Mutating a helical minibinder against D-malate degradation protein R

The starting design is a 63-residue minibinder that lays two helices against a mostly helical surface of D-malate degradation protein R from Pseudomonadota. Nothing here is measured; every structure and effect is predicted.

Target sequence: MLDDIALFVHIARNRSLAKAAAHLGLPAATVTRRLAKLEETIGTQLVFRSARKFDLTVAGEAYFEAFADLVQNAETTLDGLSTDLHGLRGALKVAAPTNISIGILQPMWSEFLKTFPEIQLTLTLSNENKDLLEHRVDIALRAGPQTDERLYQKRLGVVATVLVAAPAYLEHAGAPESPDQIGRHKVVRVSTLPQWQLTNRETGCRETVPVDARVVVDDISLARQLAGDGHGLALLPASEISDDLISGRLTPVLADWQGQQRDIFAVWPTGRLLNARARCLLDYMEPFMAALPVFQGTVVQRDPARSA

Starting binder: MRRRRRRRRNAARFANELIEQQLRRFRRKRRAADGEDAEELIAELRAFIEKLIDAMIKIMKKS

A model of the two together, with the target as the first chain:
């Protein structure tokens, strides 16, 4: 009965017997026959047989509502136990933010692959939060809190944002002395940070600066490069600018003000167990990120009291 | 208010709770049975889920 109810749930999700057959790796005739047998066994029709449009009967809607989550939980549970039996061999599909993955986490991905050579990693990089179920992602990294209650989340660390500029820009334009002066400056804005939230370190006063920038880019690395070339102020994650801060290619501005922090989460769908490969990756990421001060909200700065 | 729909929702929530409880039990059993064939544990969990689905279908047939 589990397999037959699961078949119906997959038909309903795909809204097509043919798509469900392809998804399950079954002949289309087999799917049709098994659905008809299920309907006979339960004594009611679940799916209308219309050539024009897929539709569930009233009973089909009731059965889908009752069993959809149970089937998903059961399949995830049984697959997780089977994967434990077969070890760390097989596919692992991961979504992650582009800049953190190419940059500071690149050594982690490389060493993970060396340590677990039988894992077939598919790593999809995007700055957008894609639907994990539609893209069949086992686990994702995401910045910021997850508001989708359909997802488990585990915090792996936190990254500070820093308002910065090139010294050459500041020599010409002067440094802002308060958040309300930012509007007088050229600004390079990352599209994922449409507003800059600054908190005074001494008073706790919060300022939200609406950033109407002429330069808007959707890549943090390009924003960093343009800011370093002197095209204006930028609010950037500390994880992306540590070398620029150490070398002095970028210098902090409004040092009395703290930029917003960005939590880094591992996320996966509720009602699913992590498979052994996704668990293995999560257990690998946690100590790697915990060992890096930048994932603890630390900002590396030049010490002006020291001779350089 | 539709009593049949509410009764089916309550049964589904209870069924999911039982699955989660049984999963925790099987995870402990797996750890304690180092070197034991996990195929038997998978078969036990599958059989439990089959019984649970059969019970839920009986509830849904009663109107």
């Amino acid at each position: 009965m589990l397999d037959d109810i699961a078949l119906f749930v997959h038909i309903a999700r795909n809204r097509s017997l043919a798509k469900a057959a392809a998804h399950l790796g079954l002949p289309a005739a087999t799917v049709t026959r098994r659905l008809a047998k299920l309907e006979e066994t339960i004594g009611t029709q679940l799916v209308f047989r219309s050539a024009r449009k897929f539709d569930l009967t009233v009973a089909g809607e009731a059965y889908f509502e009752a069993f959809a989550d149970l089937v998903q939980n059961a399949e995830t549970t049984l697959d997780g136990l089977s994967t434990d039996l077969h070890g760390l061999r097989g596919a692992l599909k991961v979504a992650a933010p582009t800049n953190i993955s190419i940059g500071i986490l690149q050594p982690m991905w490389s060493e993970f692959l060396k340590t677990f050579p039988e894992i077939q990693l598919t790593l999809t990089l995007s700055n957008e939060n894609k639907d994990l179920l539609e893209h069949r992602v086992d686990i994702a990294l995401r910045a910021g809190p997850q508001t989708d209650e359909r997802l488990y989340q585990k915090r792996l660390g936190v990254v500070a944002t820093v308002l910065v500029a090139a010294p050459a820009y500041l020599e010409h334009a002067g440094a802002p002395e308060s958040p309300d002066q930012i509007g007088r400056h050229k600004v390079v804005r990352v599209s994922t940070l449409p507003q800059w939230q600054l908190t005074n370190r001494e008073t706790g006063c919060r300022e939200t600066v609406p950033v109407d920038a002429r330069v808007v880019v959707d890549d943090i690395s390009l924003a960093r490069q343009l800011a370093g070339d002197g095209h204006g102020l930028a609010l950037l994650p500390a994880s992306e600018i540590s070398d620029d801060l150490i070398s002095g290619r970028l210098t902090p501005v409004l040092a009395d003000w703290q930029g917003q922090q960005r939590d880094i989460f591992a996320v996966w769908p509720t009602g699913r167990l992590l498979n052994a490969r996704a668990r293995c990756l999560l257990d690998y990421m946690e100590p790697f990120m915990a060992a890096l001060p930048v994932f603890q909200g630390t900002v590396v700065q030049r010490d002006p009291a020291r001779s350089a | 208010m539709r009593r049949r729909r509410r009764r089916r929702r309550n049964a589904a929530r209870f069924a999911n709770e039982l699955i989660e409880q049984q999963l925790r039990r099987f995870r402990r059993k797996r750890r304690a049975a180092d070197g034991e064939d996990a195929e038997e544990l998978i078969a036990e969990l599958r059989a439990f889920i089959e019984k649970l689905i059969d019970a839920m279908i009986k509830i849904m047939k009663k109107s």

The binder's first helix runs along target Ala66, Leu70 and Thr77, with salt bridges to Glu65 and Asp84. Its second helix covers a nonpolar stretch that includes target Met1, Leu2, Phe67 and Leu78. All mutations are in the binder, and each round is compared with the incumbent, the best design so far.

Round 1 combines p.Leu23Ser, p.Arg30His and p.Ile42Tyr. Leu23 rests on target Thr77, Arg30 pairs with Asp84, and Ile42 touches Leu81 and Ser82. With these in place, predicted binding is stronger, and the variant becomes the incumbent. Ser23 only grazes target Thr77, His30 meets Leu85, and Tyr42 reaches Leu78, Ser82 and Leu273. Binder Asn16 gains a hydrogen bond to target Asn73. The ring's longer reach may help, but its share cannot be separated.

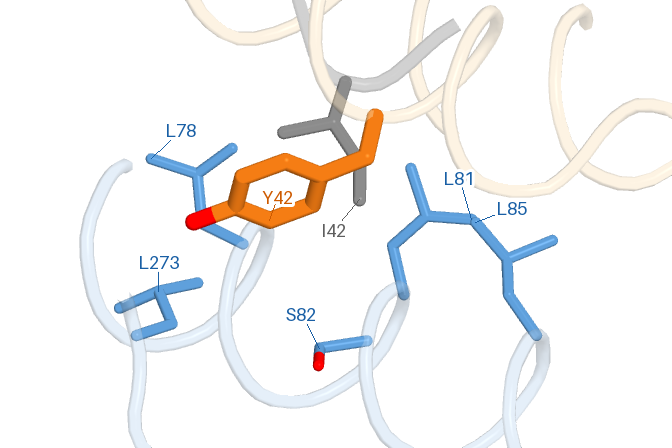
Binder p.Ile42Tyr, old side chain gray and new orange, beside target Leu78, Leu81, Ser82, Leu85 and Leu273 in blue. Here and below, any dashes link polar atoms that lie close in one sampled model; only those that persist from model to model count as bonds in the text.

Round 2 makes p.Arg27His, where the arginine forms a salt bridge with target Asp84. The variant is predicted to bind about equally, so the incumbent stays. His27 hydrogen-bonds to Asp84 and leans on target Leu81, which may offset the lost charge pair.

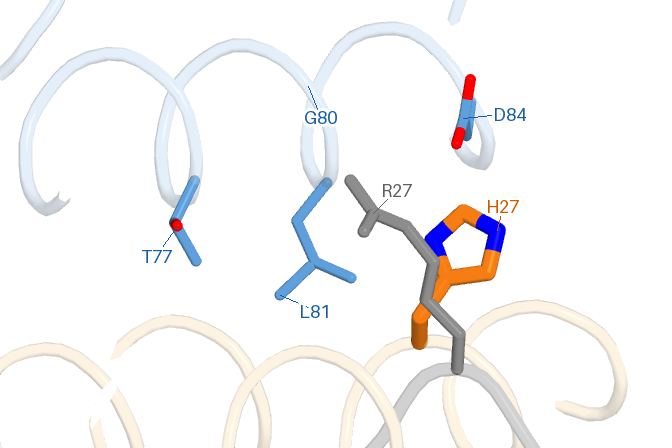
p.Arg27His near target Thr77, Gly80, Leu81 and Asp84.

Round 3 pairs p.Glu20Gln with p.Tyr42Phe. Glu20 brushes target Asn73, while Tyr42 contacts Leu78, Ser82 and Leu273. The computed verdict is neutral for binding, and neither is kept. Gln20 hydrogen-bonds to target Asn73, and Phe42 sits against Leu78, Leu81, Ser82 and Leu85. The tyrosine hydroxyl seems dispensable, at least alongside Gln20.

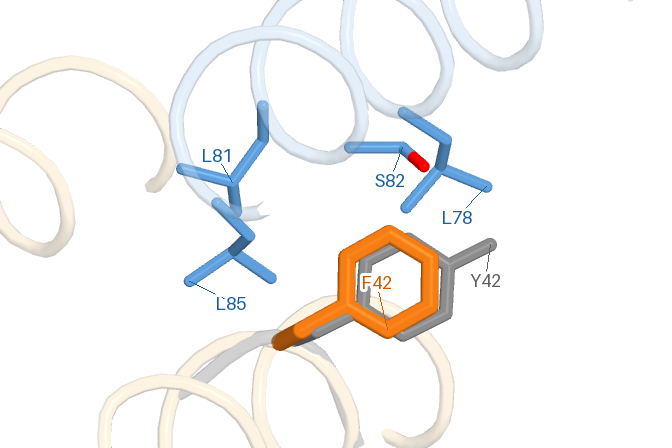
p.Tyr42Phe with target Leu78, Leu81, Ser82 and Leu85.

Round 4 brings p.Ala38Gln and p.Leu45Ala. Ala38 touches target Leu85 and His86, and Leu45 lies on Leu78 and Leu81. The binder is now expected to bind more readily, and both mutations join the incumbent. Neither new residue makes much contact, but binder Ala12 settles on target Ala66, and binder Asn16 meets Asp69 and hydrogen-bonds to the Leu70 backbone. Less bulk at 45 may let the helices reseat, though Gln38 could also contribute.

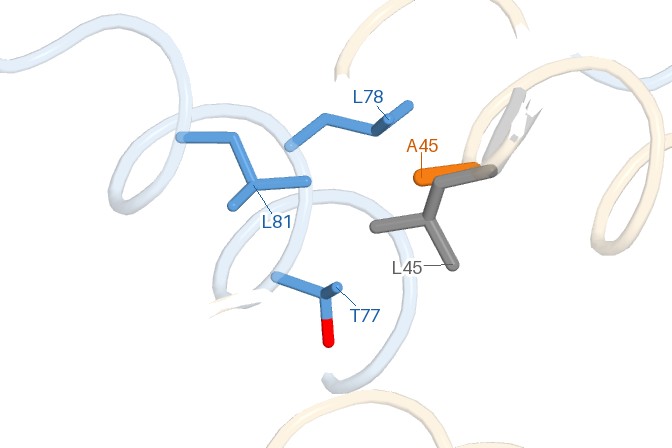
p.Leu45Ala facing target Thr77, Leu78 and Leu81.

Round 5 tries p.Tyr42Ile and p.Ile49Met. Tyr42 now covers target Leu78, Leu81 and Leu273, and Ile49 touches Leu2, Ala74 and Leu78. With both in place, modelled binding is about the same, and the incumbent stands. Ile42 retains only target Leu81, while Met49 lies on Ala74 and Thr77. Both remain nonpolar, which may suffice, and the result cautions against crediting round 1 to tyrosine alone.

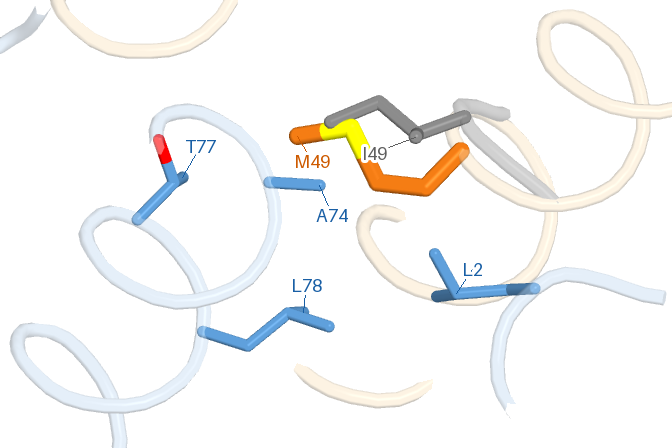
p.Ile49Met among target Leu2, Ala74, Thr77 and Leu78.

Round 6 combines p.Arg8Val, p.Ile49Tyr and p.Met56Lys. Arg8 skims target Ala62, Ile49 contacts Leu2, Ala74 and Leu78, and Met56 rests on Phe67. The variant is predicted to bind far worse and is dropped. Val8 has no lasting contact, Tyr49 hydrogen-bonds to target Thr77 but leaves Leu2, and Lys56 bonds to the Ala66 backbone. A bulky ring and a charge on a nonpolar surface could each disturb the fit, and first-helix contacts with target Ala66 and Leu70 are lost.

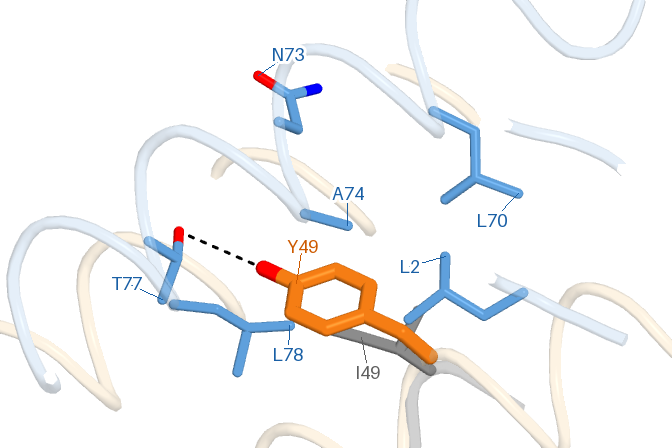
p.Ile49Tyr with target Leu2, Leu70, Ala74, Thr77 and Leu78.

Round 7 makes p.Ile53Leu, p.Met60Leu and p.Lys61Pro. Ile53 sits among target Met1, Leu2, Phe67 and Leu70, and Met60 against Ala62, Tyr63, Ala66 and Phe67. Lys61 touches target Ile42 and hydrogen-bonds to the Thr41 backbone. The computed verdict is strongly destabilizing for binding, so the incumbent remains. Leu53 trades target Met1 for Ile5, Leu60 keeps the same partners, and Pro61 moves to Ala62. Proline loses the hydrogen bond and may distort the helix end, but the leucines cannot be cleared.

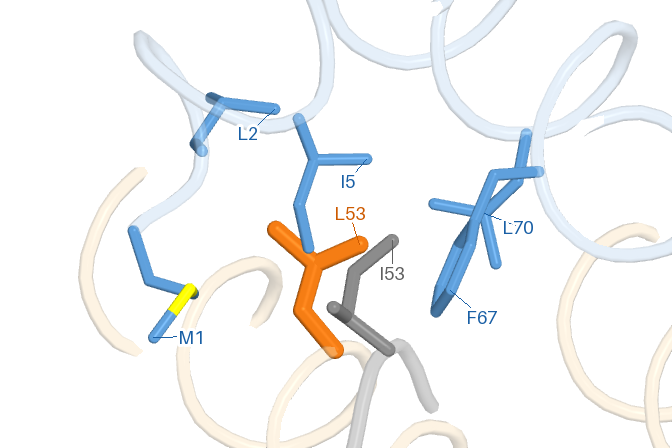
p.Ile53Leu among target Met1, Leu2, Ile5, Phe67 and Leu70.

Round 8 makes p.Ile19Leu, where isoleucine touches target Leu70 and Asn73. The binder is now expected to bind more readily, and this becomes the incumbent. Leu19 keeps those partners and adds target Ala74. Branching farther from the backbone probably fits this surface better, and leucine also tends to favor helices.

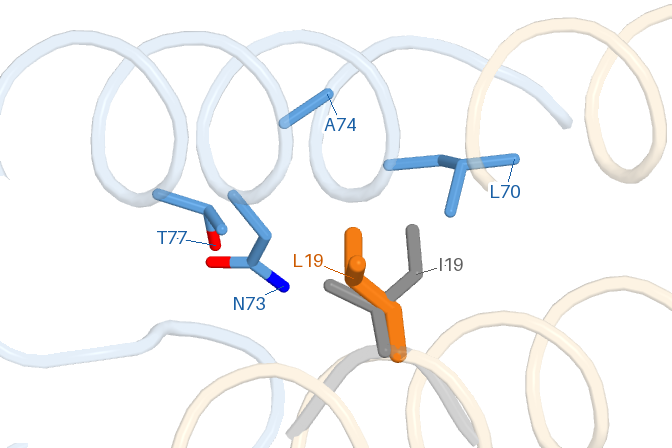
p.Ile19Leu beside target Leu70, Asn73, Ala74 and Thr77.

Round 9 combines p.Tyr42Trp, p.Ala45Val and p.Ile53Asn. Tyr42 contacts target Leu78, Leu81 and Ser82, Ala45 grazes those leucines, and Ile53 lies among Met1, Leu2, Phe67 and Leu70. With these in place, predicted binding is far weaker, and all are discarded. The complex cannot be modelled reliably, so the new contacts are unknown. A polar amide in the nonpolar center is a plausible cause, as is crowding at 42 and 45.

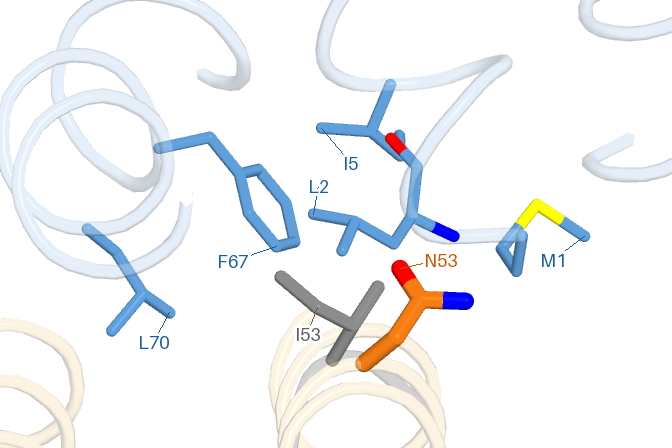
p.Ile53Asn laid onto the earlier design's pose, with target Met1, Leu2, Ile5, Phe67 and Leu70.

Round 10 makes p.Ala12Leu, where alanine rests on target Ala66. The variant is predicted to bind worse and is not kept. Leu12 still touches Ala66, but binder Arg5 loses target Glu65, and binder Asn16 loses Asp69 and its bond to the Leu70 backbone. The larger side chain probably props the helix away.

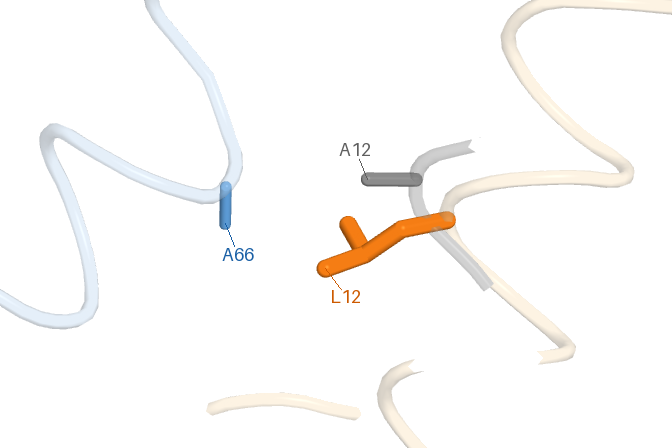
p.Ala12Leu opposite target Ala66.

Round 11 tries p.Ile57Leu, where isoleucine contacts target Met1, Ile5 and Phe67. The computed verdict is neutral for binding, and Ile57 stays. Leu57 gives up target Ile5 but holds Met1 and Phe67, apparently enough nonpolar contact.

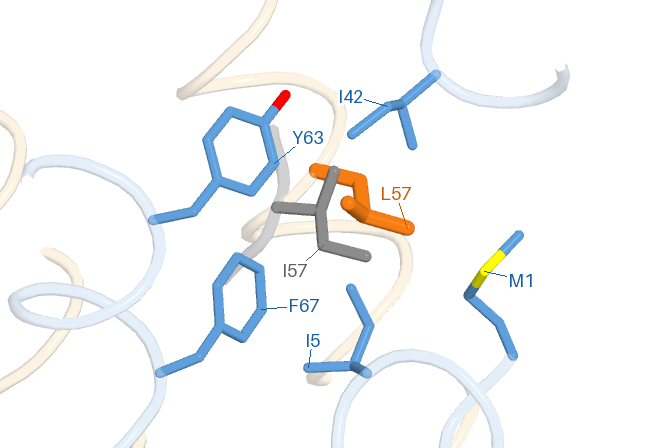
p.Ile57Leu near target Met1, Ile5, Ile42, Tyr63 and Phe67.

Round 12 pairs p.Arg9Tyr with p.Ile49Tyr. Arg9 brushes target Glu65, and Ile49 touches Leu2, Ala74, Thr77 and Leu78. The binder is now expected to bind less readily, so the incumbent holds. Tyr9 finds no stable partner, Tyr49 again leaves target Leu2, and binder Glu50 comes near the like-charged target Asp3. Binder Arg5 and Asn16 lose contacts too. Tyrosine may be too bulky at 49, although neither variant isolates it.

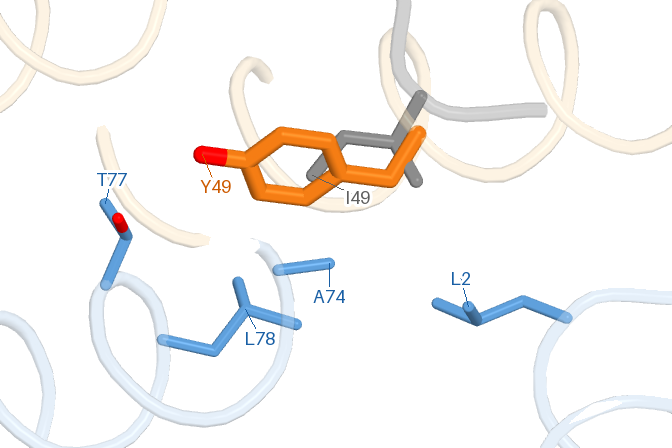
p.Ile49Tyr with target Leu2, Ala74, Thr77 and Leu78.

Round 13 makes p.Ala12Gly, removing the methyl group that meets target Ala66. With glycine in place, predicted binding is weaker, and Ala12 stays. Gly12 hardly reaches Ala66, and binder Asn16 loses its hold on target Leu70. Taken with round 10, this suggests a space sized for a methyl group, though glycine may also loosen the helix.

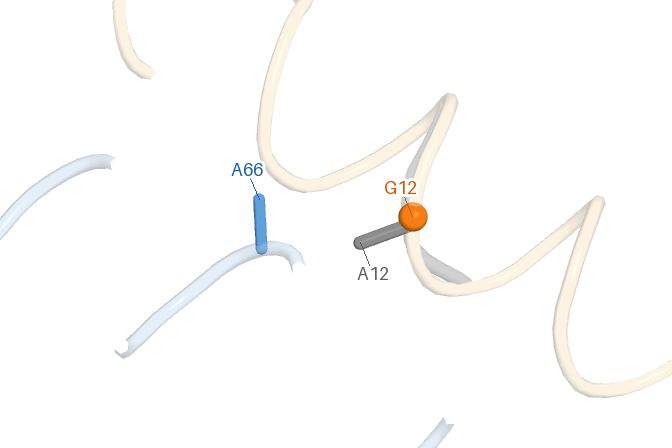
p.Ala12Gly opposite target Ala66.

Round 14 makes p.Glu50Thr. The glutamate hydrogen-bonds to the backbone of target Met1 and Leu2 and rests against Leu2. The variant is predicted to bind about equally and is not adopted. Thr50 scarcely touches either residue. The lost bonds may be worth little because water can replace them.

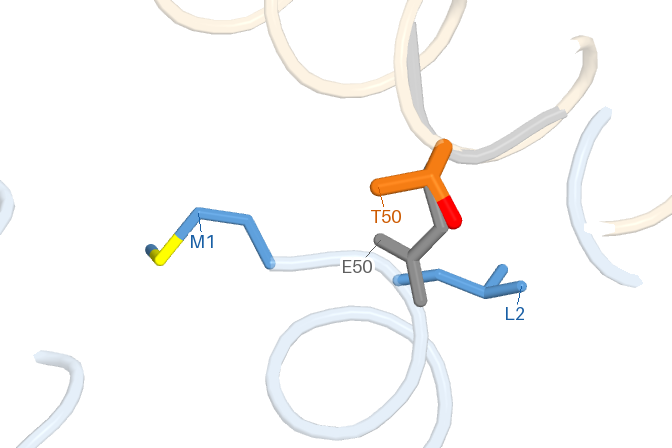
p.Glu50Thr beside target Met1 and Leu2.

Round 15 tries p.Ala45Glu, where alanine lightly touches target Leu78 and Leu81. The computed verdict is strongly destabilizing for binding, and Ala45 stays. Glu45 presses on target Thr77 and Leu81, while binder Phe26 loses Leu81 and binder Tyr42 loses Ser82. The carboxylate probably pays for shedding water on this largely nonpolar patch, and may crowd its neighbors.

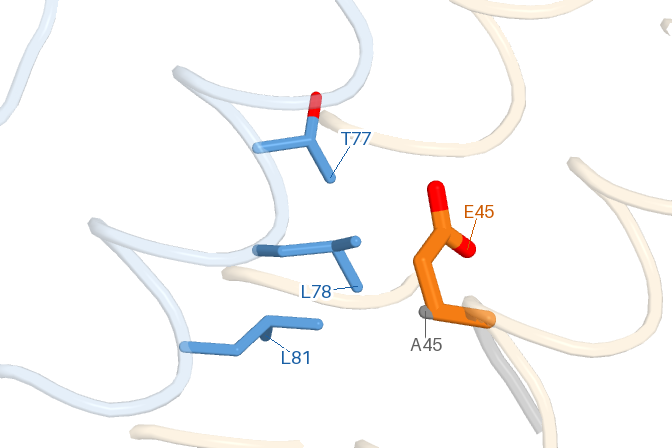
p.Ala45Glu against target Thr77, Leu78 and Leu81.

Round 16 combines p.Leu19Tyr, p.Ala45Ser and p.Lys61Asn. Leu19 lies on target Leu70, Asn73 and Ala74, Ala45 grazes Leu78 and Leu81, and Lys61 touches Ile42. The binder is now expected to bind much less readily, and the variant is set aside. Tyr19 keeps the same partners, Ser45 makes only light contact, and Asn61 hydrogen-bonds to target Tyr63. The pose shifts, parting binder Arg5, Ala15 and Phe26 from the target. Bulk at 19 or polarity at 45 could be responsible, but no mutation is isolated.

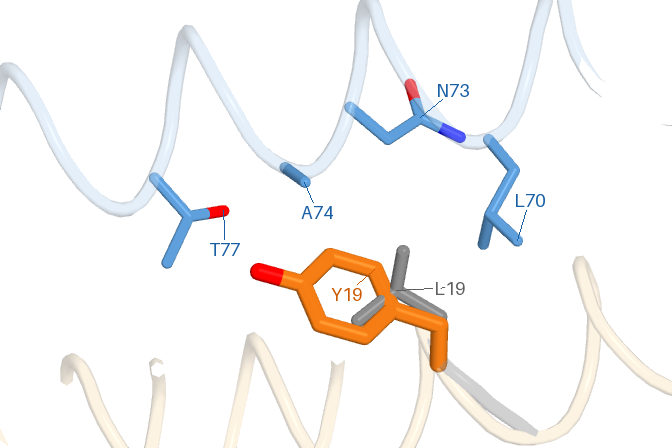
p.Leu19Tyr with target Leu70, Asn73, Ala74 and Thr77.

Round 17 makes p.Arg5His, where arginine forms a salt bridge with target Glu65. With histidine in place, modelled binding is about the same, and Arg5 stays. His5 only brushes Glu65, suggesting that this peripheral charge pair contributes little.

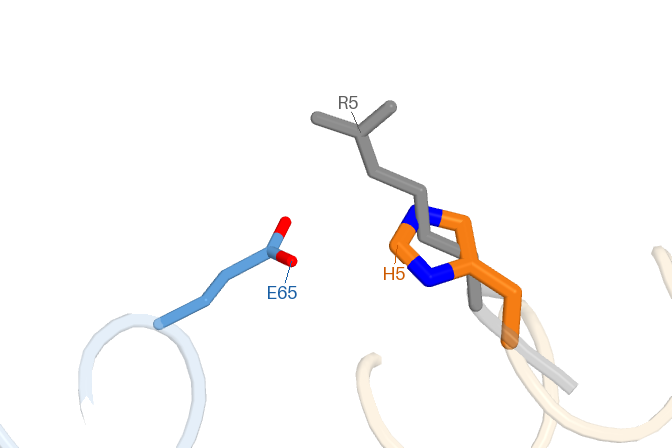
p.Arg5His near target Glu65.

The best design is the round 8 incumbent, carrying p.Ile19Leu, p.Leu23Ser, p.Arg30His, p.Ala38Gln, p.Ile42Tyr and p.Leu45Ala. Its interface is confidently modelled, and it is predicted to bind far better than the start.

Final binder: MRRRRRRRRNAARFANELLEQQSRRFRRKHRAADGEDQEELYAEARAFIEKLIDAMIKIMKKS

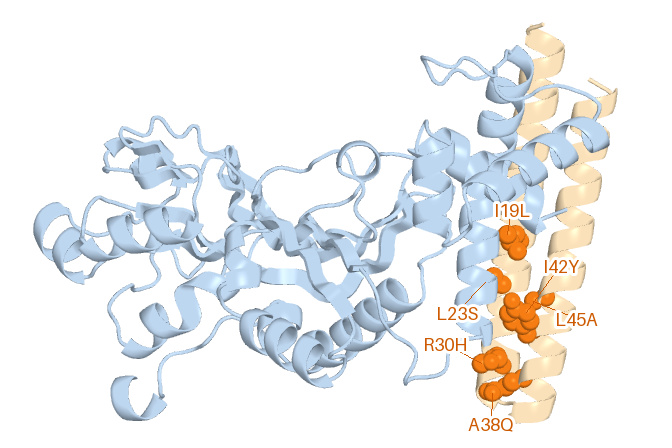
The final complex, target pale blue and binder pale orange, with side chains that differ from the start as orange spheres.

The predictions favor closely fitted nonpolar side chains. Binder Ile49, Ile53, Met56, Ile57 and Met60 cover the target surface around Met1, Leu2, Phe67 and Leu70, with leucine tolerated at 57. On the first helix, Ala12 suits target Ala66, and Leu19 suits Leu70, Asn73 and Ala74. Binder Asn16 hydrogen-bonds to target Asn73 and the Leu70 backbone, and the latter bond disappears in several weaker variants. Near target Leu78 and Leu81, the models favor a small, uncharged alanine at 45 and accept tyrosine, phenylalanine or isoleucine at 42 in the combinations tried. The polar contacts at binder positions 5, 27 and 50 look replaceable.

The clearest things to avoid are glutamate at 45 and leucine or glycine at 12. Tyrosine at 19 or 49, asparagine at 53, lysine at 56 and proline at 61 are also suspect, though their predicted losses all come in combination with other mutations.